# Design review: a helical minibinder against a Parabacteroides DUF86 protein

The target is a DUF86 domain-containing protein from Parabacteroides: MCKEEIALLLEQIRDSLAVVMERALVVKTVEDFTHSADGMMRLDSICMQLVTVGEAIKNIDKYTNKELFPRYPSIDWRSVMGLRDIIAHQYFNVDADIIFRIVKVNIPELLIVIDHIIADQKEESLKENTE

The starting design is a 77-residue minibinder: MSEREREIRRLRHMIAILREVVAAHEALAEEVEREAEAEESGVRRRNLEFFAKVVREQIDMRKRQLAEVERALREAE

Predicted complex (target, then binder):
Amino acid sequence: MCKEEIALLLEQIRDSLAVVMERALVVKTVEDFTHSADGMMRLDSICMQLVTVGEAIKNIDKYTNKELFPRYPSIDWRSVMGLRDIIAHQYFNVDADIIFRIVKVNIPELLIVIDHIIADQKEESLKENTE
Amino acid sequence: MSEREREIRRLRHMIAILREVVAAHEALAEEVEREAEAEESGVRRRNLEFFAKVVREQIDMRKRQLAEVERALREAE
Repeated sequence: MCKEEIALLLEQIRDSLAVVMERALVVKTVEDFTHSADGMMRLDSICMQLVTVGEAIKNIDKYTNKELFPRYPSIDWRSVMGLRDIIAHQYFNVDADIIFRIVKVNIPELLIVIDHIIADQKEESLKENTE
Repeated sequence: MSEREREIRRLRHMIAILREVVAAHEALAEEVEREAEAEESGVRRRNLEFFAKVVREQIDMRKRQLAEVERALREAE
């Protein structure tokens, strides 16, 4: 995998996280996810996006020989890579509270760090071209 | 209204919601699968196929939830 493919995956992750935050804007309580068809469809859409983020993070971690993400220790990357399992367990138990907390607390922080990673990769690429 | 009657009403409401959600996800899965079949780019096609698989897994989970609620309603009635 080349550096351009890693950058593409990072942009995909950022776009997915932005969709999650946008779709969660109207969600004020856990009950907003569970009391209507529209609410449940919103929950499920968010979960679908989170699964794709977790898989993309796993791919980048593998391709970077597990050396990229430790540079950004404010995020628990094992938990992010485990999102598919967390989400599958959540649906089996029908407990939206964990997803609500992930979306409202963890996802905004993850987006900030992903933007930082993207900026660092661009800066490193520019240095290689000019220095 | 008795506690039993409130439970029956709640279960019926949940069943209606879950059926609507499953139908919406089935329509989405079919749409994404059609997009994947029409997609000329191998990379983009594989991304659409992965997303369709995620949608199909969601359908299965919601169908299992629906079956559980339907069973609970039968027992409460």

The binder lays two helices across a largely helical site. On helix 1, I17, V21 and H25 cover a patch formed by target S36, A37, M40 and M41. On helix 2, F51, V54 and V55 surround target M48, and M61 rests against target Y91. Amid these mostly nonpolar contacts, target D44 forms hydrogen bonds with binder H25 and Q58 and a salt bridge with binder R62.

All structures and effects on binding here are computed, not measured. Each trial makes substitutions in the best binder so far, called the template.

## Trial 1: L18A+E20V+V21L+R62M

With L18A+E20V+V21L+R62M, the binder is predicted to grip the target far worse. The variant has no reliable placement, so its contacts are unknown. Methionine cannot replace the salt bridge from binder R62 to target D44, but the helix 1 substitutions facing target A37, M40 and M41 may also contribute. The template stays.

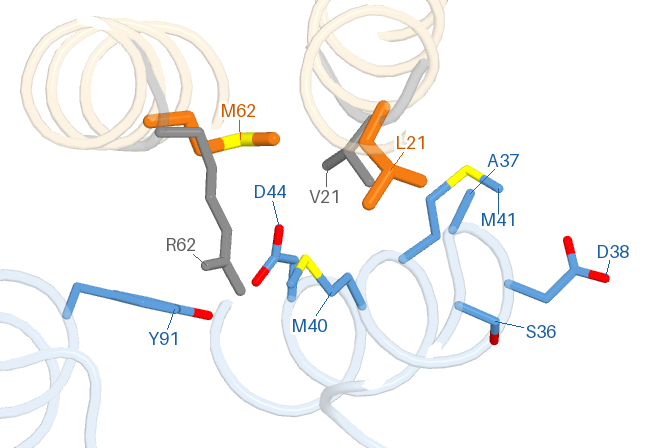
V21L and R62M, overlaid on the earlier pose near target A37, M40, D44 and Y91, with old side chains gray, new ones orange and target residues blue. Here and below, any dashes link polar atoms that lie close in one sampled model; only those that persist from model to model count as bonds in the text.

## Trial 2: R62K

Predicted binding strength for the R62K variant is far lower than for the template. Lysine keeps the positive charge, yet no dependable pose emerges. This suggests that pairing with target D44 beside Y91 needs the longer reach or the flat, hydrogen-bonding guanidinium group of arginine. R62 is retained.

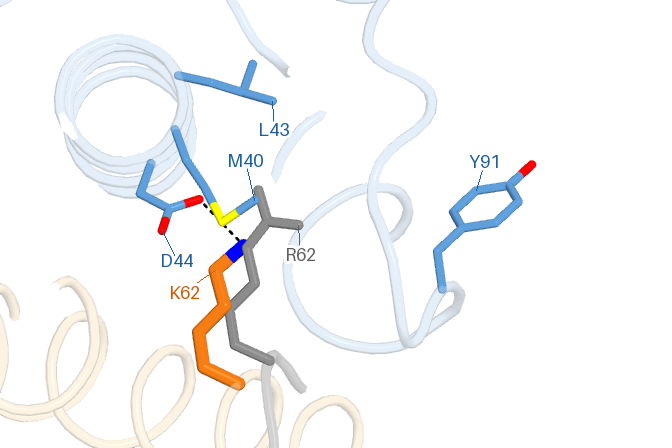
R62K beside target M40, L43, D44 and Y91.

## Trial 3: H13Y+L18Q+Q58M+R62V

The H13Y+L18Q+Q58M+R62V variant is modelled to bind much less tightly than the template and is dropped. Its position on the target is uncertain. Binder H13 and L18 only graze the target in the template, so the likelier cause is that Q58 and R62, both polar partners of target D44, become nonpolar.

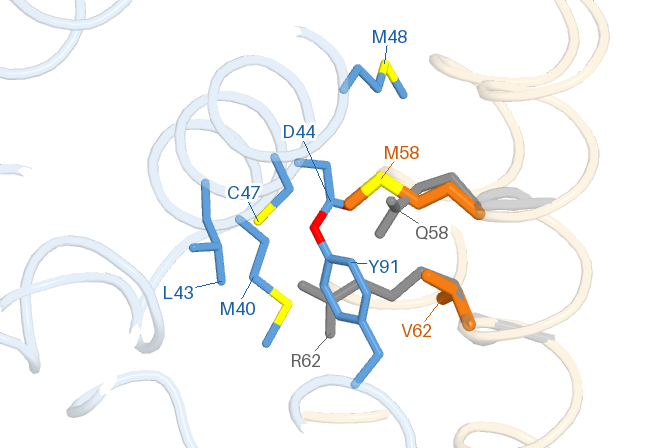
Q58M and R62V, overlaid on the earlier pose near target D44, M48 and Y91.

## Trial 4: H13S+R19E

H13S+R19E is expected to leave binding about as it is. Serine gives up the faint contact of binder H13 with target H35, and position 19 has no lasting partner on the target with either charge. Both appear peripheral, and neither substitution is kept.

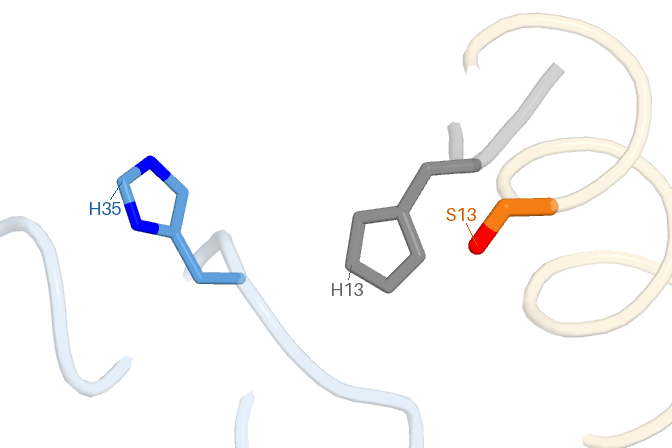
H13S near target H35.

## Trial 5: L18F+V21R

The computed outcome of L18F+V21R is a large loss of target engagement. Binder V21 normally nestles among target A37, M40 and M41, while the variant finds no convincing pose. A long, charged arginine probably suits that nonpolar patch poorly, though the bulkier F18 could also interfere. The template is unchanged.

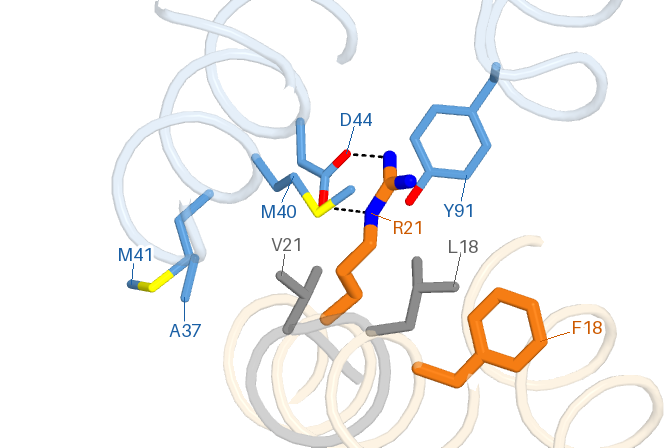
V21R and L18F with target A37, M40, M41, D44 and Y91.

## Trial 6: F51Y

With F51Y, the binder is predicted to grip the target better. The ring still lies against target M48, but now also meets Q49 and T52 and hydrogen-bonds to Q49. Tyrosine seems to suit this boundary between nonpolar and polar surface, since it adds a hydroxyl without giving up the ring. Elsewhere, binder N47 gains contact with target L9 and Q12, while binder H25 loses target M48. This variant becomes the template.

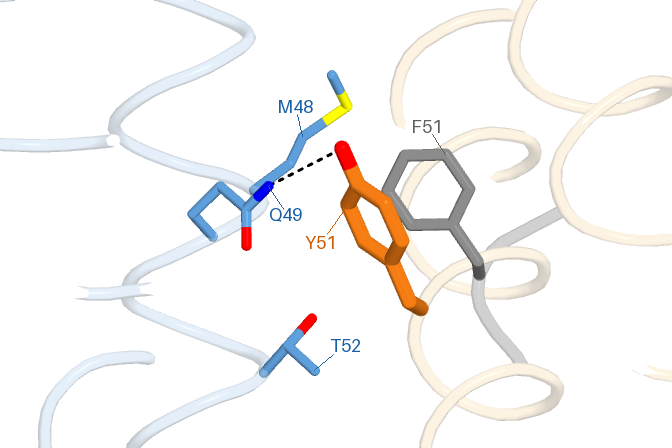
F51Y with target M48, Q49 and T52.

## Trial 7: E37A+Q58F

Computed binding strength for the E37A+Q58F variant is higher than for the template. Binder F58 gives up glutamine's hydrogen bond to target D44, but keeps the packing against D44 and M48 and extends it to target C47 and Y91. Binder M14 and H25 also gain packing, while V21 and Y51 lose some.

The ring plausibly fills this mostly hydrophobic spot better than an amide. Binder position 37 has no stable target contact, which makes Q58F the likelier contributor, although it is not tested alone. Both substitutions carry forward.

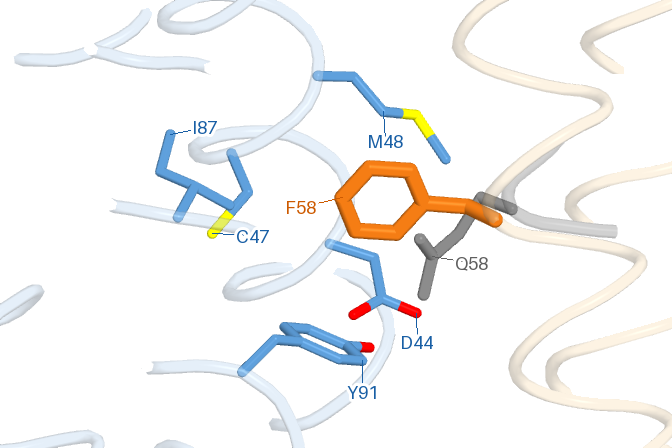
Q58F among target D44, C47, M48, I87 and Y91.

## Trial 8: E7R+H13K

The E7R+H13K variant is modelled to bind about as tightly as the template. Neither position holds a target contact before or after, so the added positive charge apparently finds no partner. The template stays.

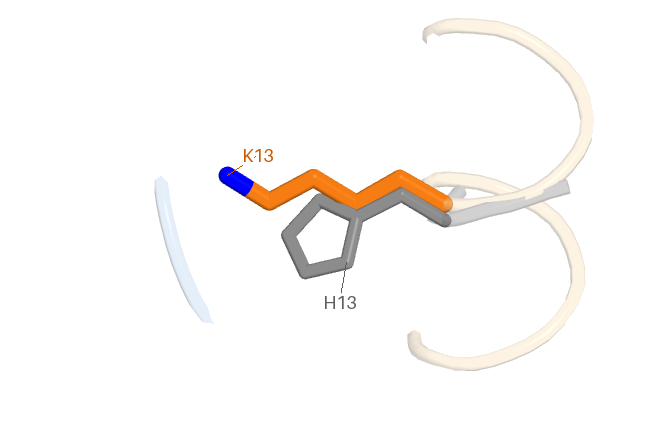
H13K, with no target residue close enough to draw.

## Trial 9: H13K+A23P+N47H+E70Q

H13K+A23P+N47H+E70Q is expected to strengthen binding. At binder position 47, histidine keeps target Q12 and exchanges target L9 for T52, a polar setting that may suit its ring. Binder K13 brushes target H35, while P23 and Q70 make no lasting contact. Target M40 now meets binder L18 and V21 instead of M14, and binder Y51 regains its packing against target Q49.

Proline usually disturbs a helix and might shift helix 1 here, but no single substitution can take the credit. All four enter the template.

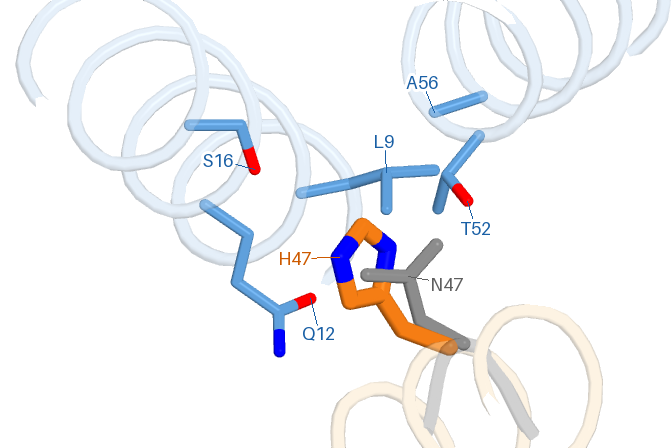
N47H near target L9, Q12, S16 and T52.

## Trial 10: F58Y+R62P

The predicted result of F58Y+R62P is a large loss of engagement. Binder Y58 reaches target I87 but leaves D44, and P62 touches target Y91 with no salt bridge to D44. Binder L18 and V21 also lose target M40. The missing arginine and a proline within helix 2 could explain the loss, so tyrosine cannot be judged separately. Neither is kept.

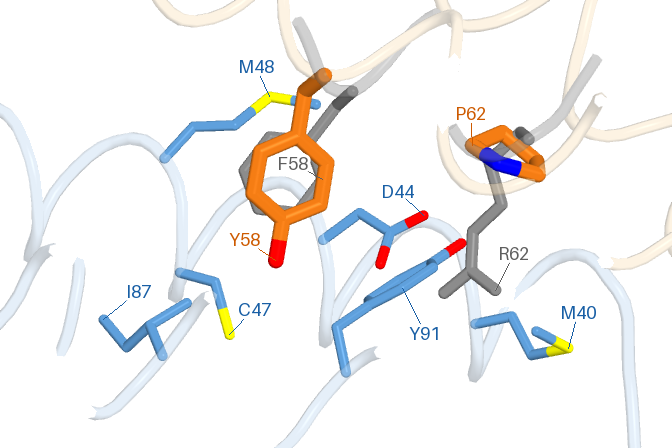
F58Y and R62P with target M40, D44, M48, I87 and Y91.

## Trial 11: V21I+V54L+M61G+R62M

With V21I+V54L+M61G+R62M, the modelled grip on the target is far worse. Binder L54 keeps the contacts of valine, but I21 loses target M40, G61 gives up nearly all contact with target Y91 and F92, and M62 cannot pair with target D44. The hydrogen bond from binder Y51 to target Q49 also disappears. The result fits a need for R62, with lost packing possibly adding to the cost. The template stays.

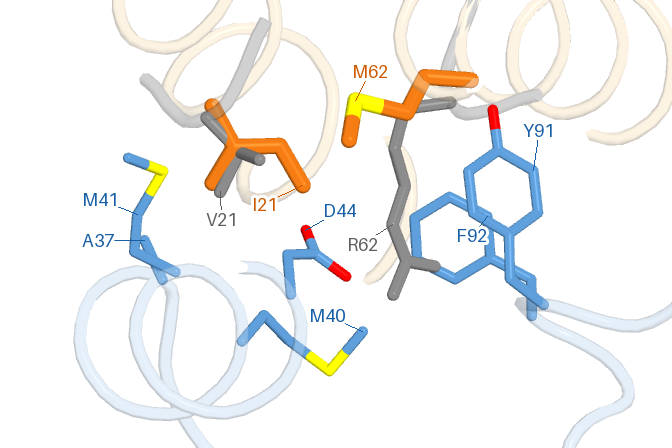
V21I and R62M near target A37, M40, M41, D44 and Y91.

## Trial 12: S2T+M14L+V22I+S41R

Predicted binding strength for the S2T+M14L+V22I+S41R variant is about level with the template. Binder positions 2 and 22 stay out of the interface, while 14 and 41 still only skim target M40 and L8, respectively. Binder M61 loses target F92 at no evident cost. None of these substitutions is adopted.

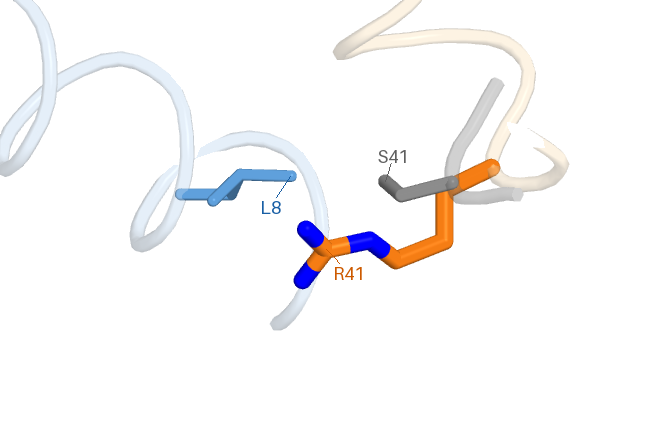
S41R near target L8.

## Trial 13: M61K

The M61K variant is computed to bind about as tightly as the template. Lysine keeps contact with target F92 but loses Y91, while binder R44 picks up target L8. The hydrocarbon stem of lysine may partly stand in for methionine. M61 remains in the template.

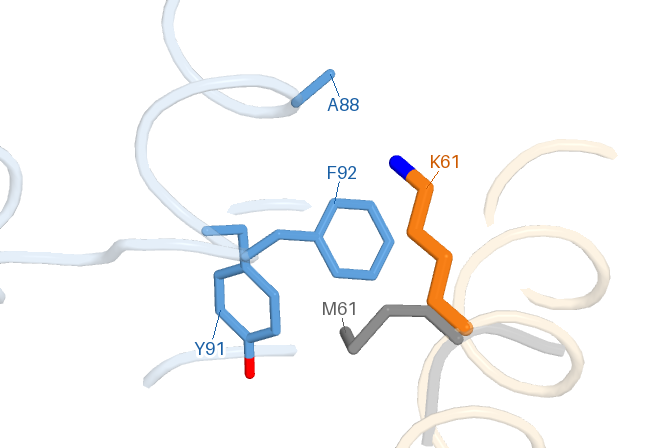
M61K beside target A88, Y91 and F92.

## Trial 14: I17L+H25V+F50Y+R62E

I17L+H25V+F50Y+R62E is expected to weaken binding greatly. Binder L17 preserves its contacts, and Y50 trades packing against target V51 for a hydrogen bond to target R84. Binder V25, however, loses histidine's hydrogen bond to target D44, and E62 puts a negative charge beside that aspartate. Lost pairing and repulsion probably outweigh the new hydrogen bonds, including one from E62 to target Y91. The variant is set aside.

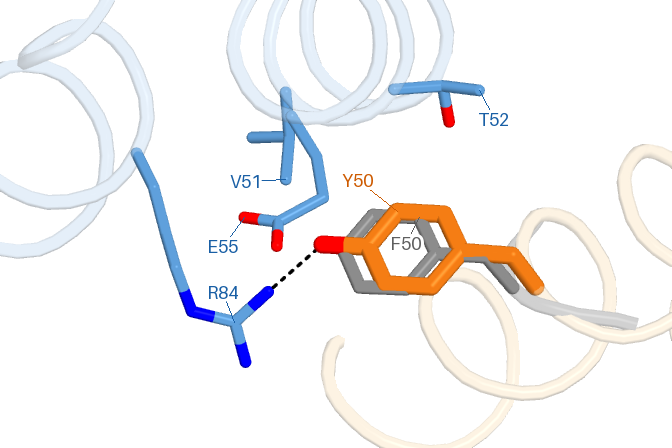
F50Y with target V51, T52, E55 and R84.

## Trial 15: V43M+Y51F+V55R+M61V

The computed outcome of V43M+Y51F+V55R+M61V is a loss of engagement. Binder F51 no longer reaches target Q49, M43 loses target L9, and F50 loses target V51, while binder R55 and V61 keep the earlier contacts. Undoing the gain of trial 6 is a plausible cause, though a charge beside target M48 may also hurt. The template is unchanged.

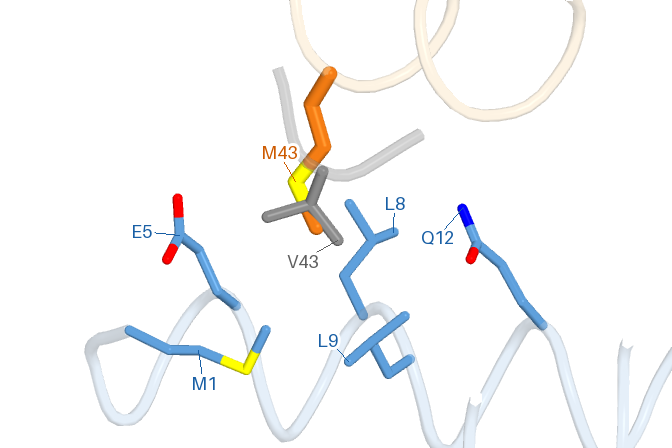
V43M near target E5, L8, L9 and Q12.

## Trial 16: V43W+F58L

With V43W+F58L, the binder is predicted to grip the target worse. Binder W43 meets target E5, L8 and L9 just as valine does, but L58 falls short of target C47 and Y91, and binder Y51 parts from target Q49. Leucine may be too small to replace the ring, although an effect of the bulky tryptophan cannot be excluded. Neither is kept.

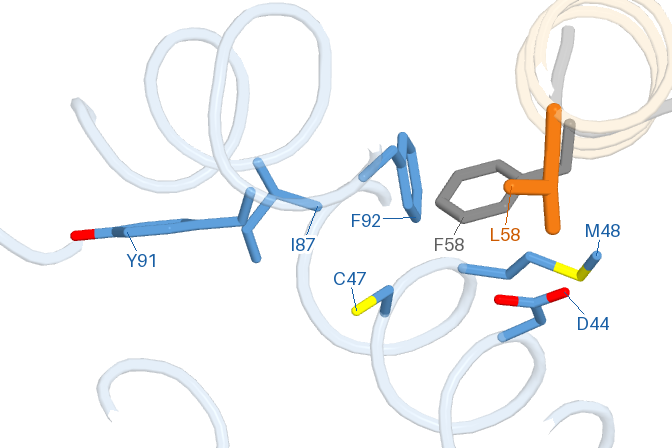
F58L among target D44, C47, M48 and Y91.

## Trial 17: V21L+E57M

Modelled binding strength for the V21L+E57M variant is roughly level with the template, which stays. Binder L21 still covers target A37, M40 and M41, while M57 gives up the salt bridge to target R84. That bridge seems dispensable, unless leucine offsets its loss. The result also makes V21L a less likely cause of the drop in trial 1.

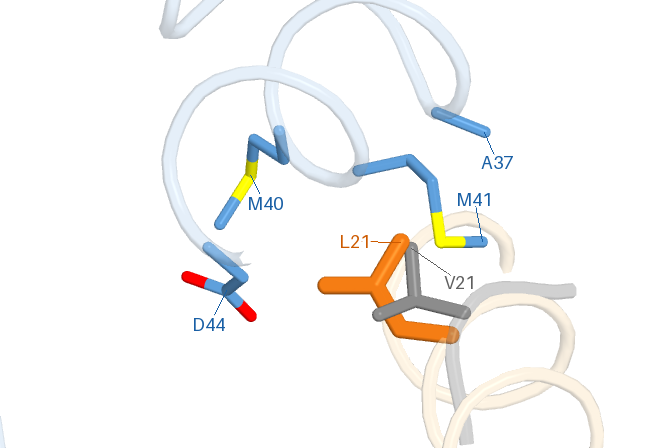
V21L with target A37, M40, M41 and D44.

## The final design and what the target wants

The best design comes from trial 9 and carries H13K+A23P+E37A+N47H+F51Y+Q58F+E70Q. It is predicted to bind far better than the start, with a confidently modelled interface.

Final sequence: MSEREREIRRLRKMIAILREVVPAHEALAEEVEREAAAEESGVRRRHLEFYAKVVREFIDMRKRQLAEVQRALREAE

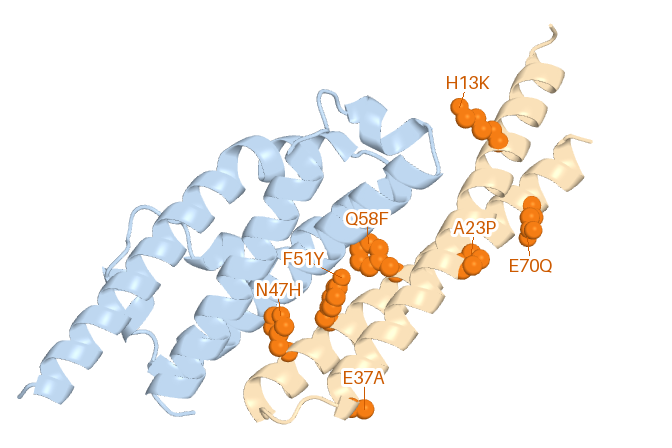
The final complex, with the target pale blue, the binder pale orange and side chains that differ from the start as orange spheres.

Above all, the predictions favor arginine at binder position 62, paired with target D44. Every variant that replaces it fares far worse, including the lone change to lysine. Binder H25 also hydrogen-bonds to D44, though its contribution is not isolated.

Around target M48, the predictions favor aromatic side chains on helix 2: tyrosine at 51 to reach target Q49, and probably phenylalanine at 58 to reach target C47 and Y91. Binder F50, V54 and V55 complete this face, and V43 and H47 extend it toward target L9 and Q12. On helix 1, aliphatic residues at 17 and 21 suit the patch around target A37 and M40.

Binder positions 7, 13 and 19 look permissive, and lysine at 61 or methionine at 57 appears tolerable. The main thing to avoid is removing R62. On the weaker evidence of combined substitutions, the predictions also disfavor an acid beside target D44, arginine at binder position 21 and a smaller aliphatic residue in place of F58.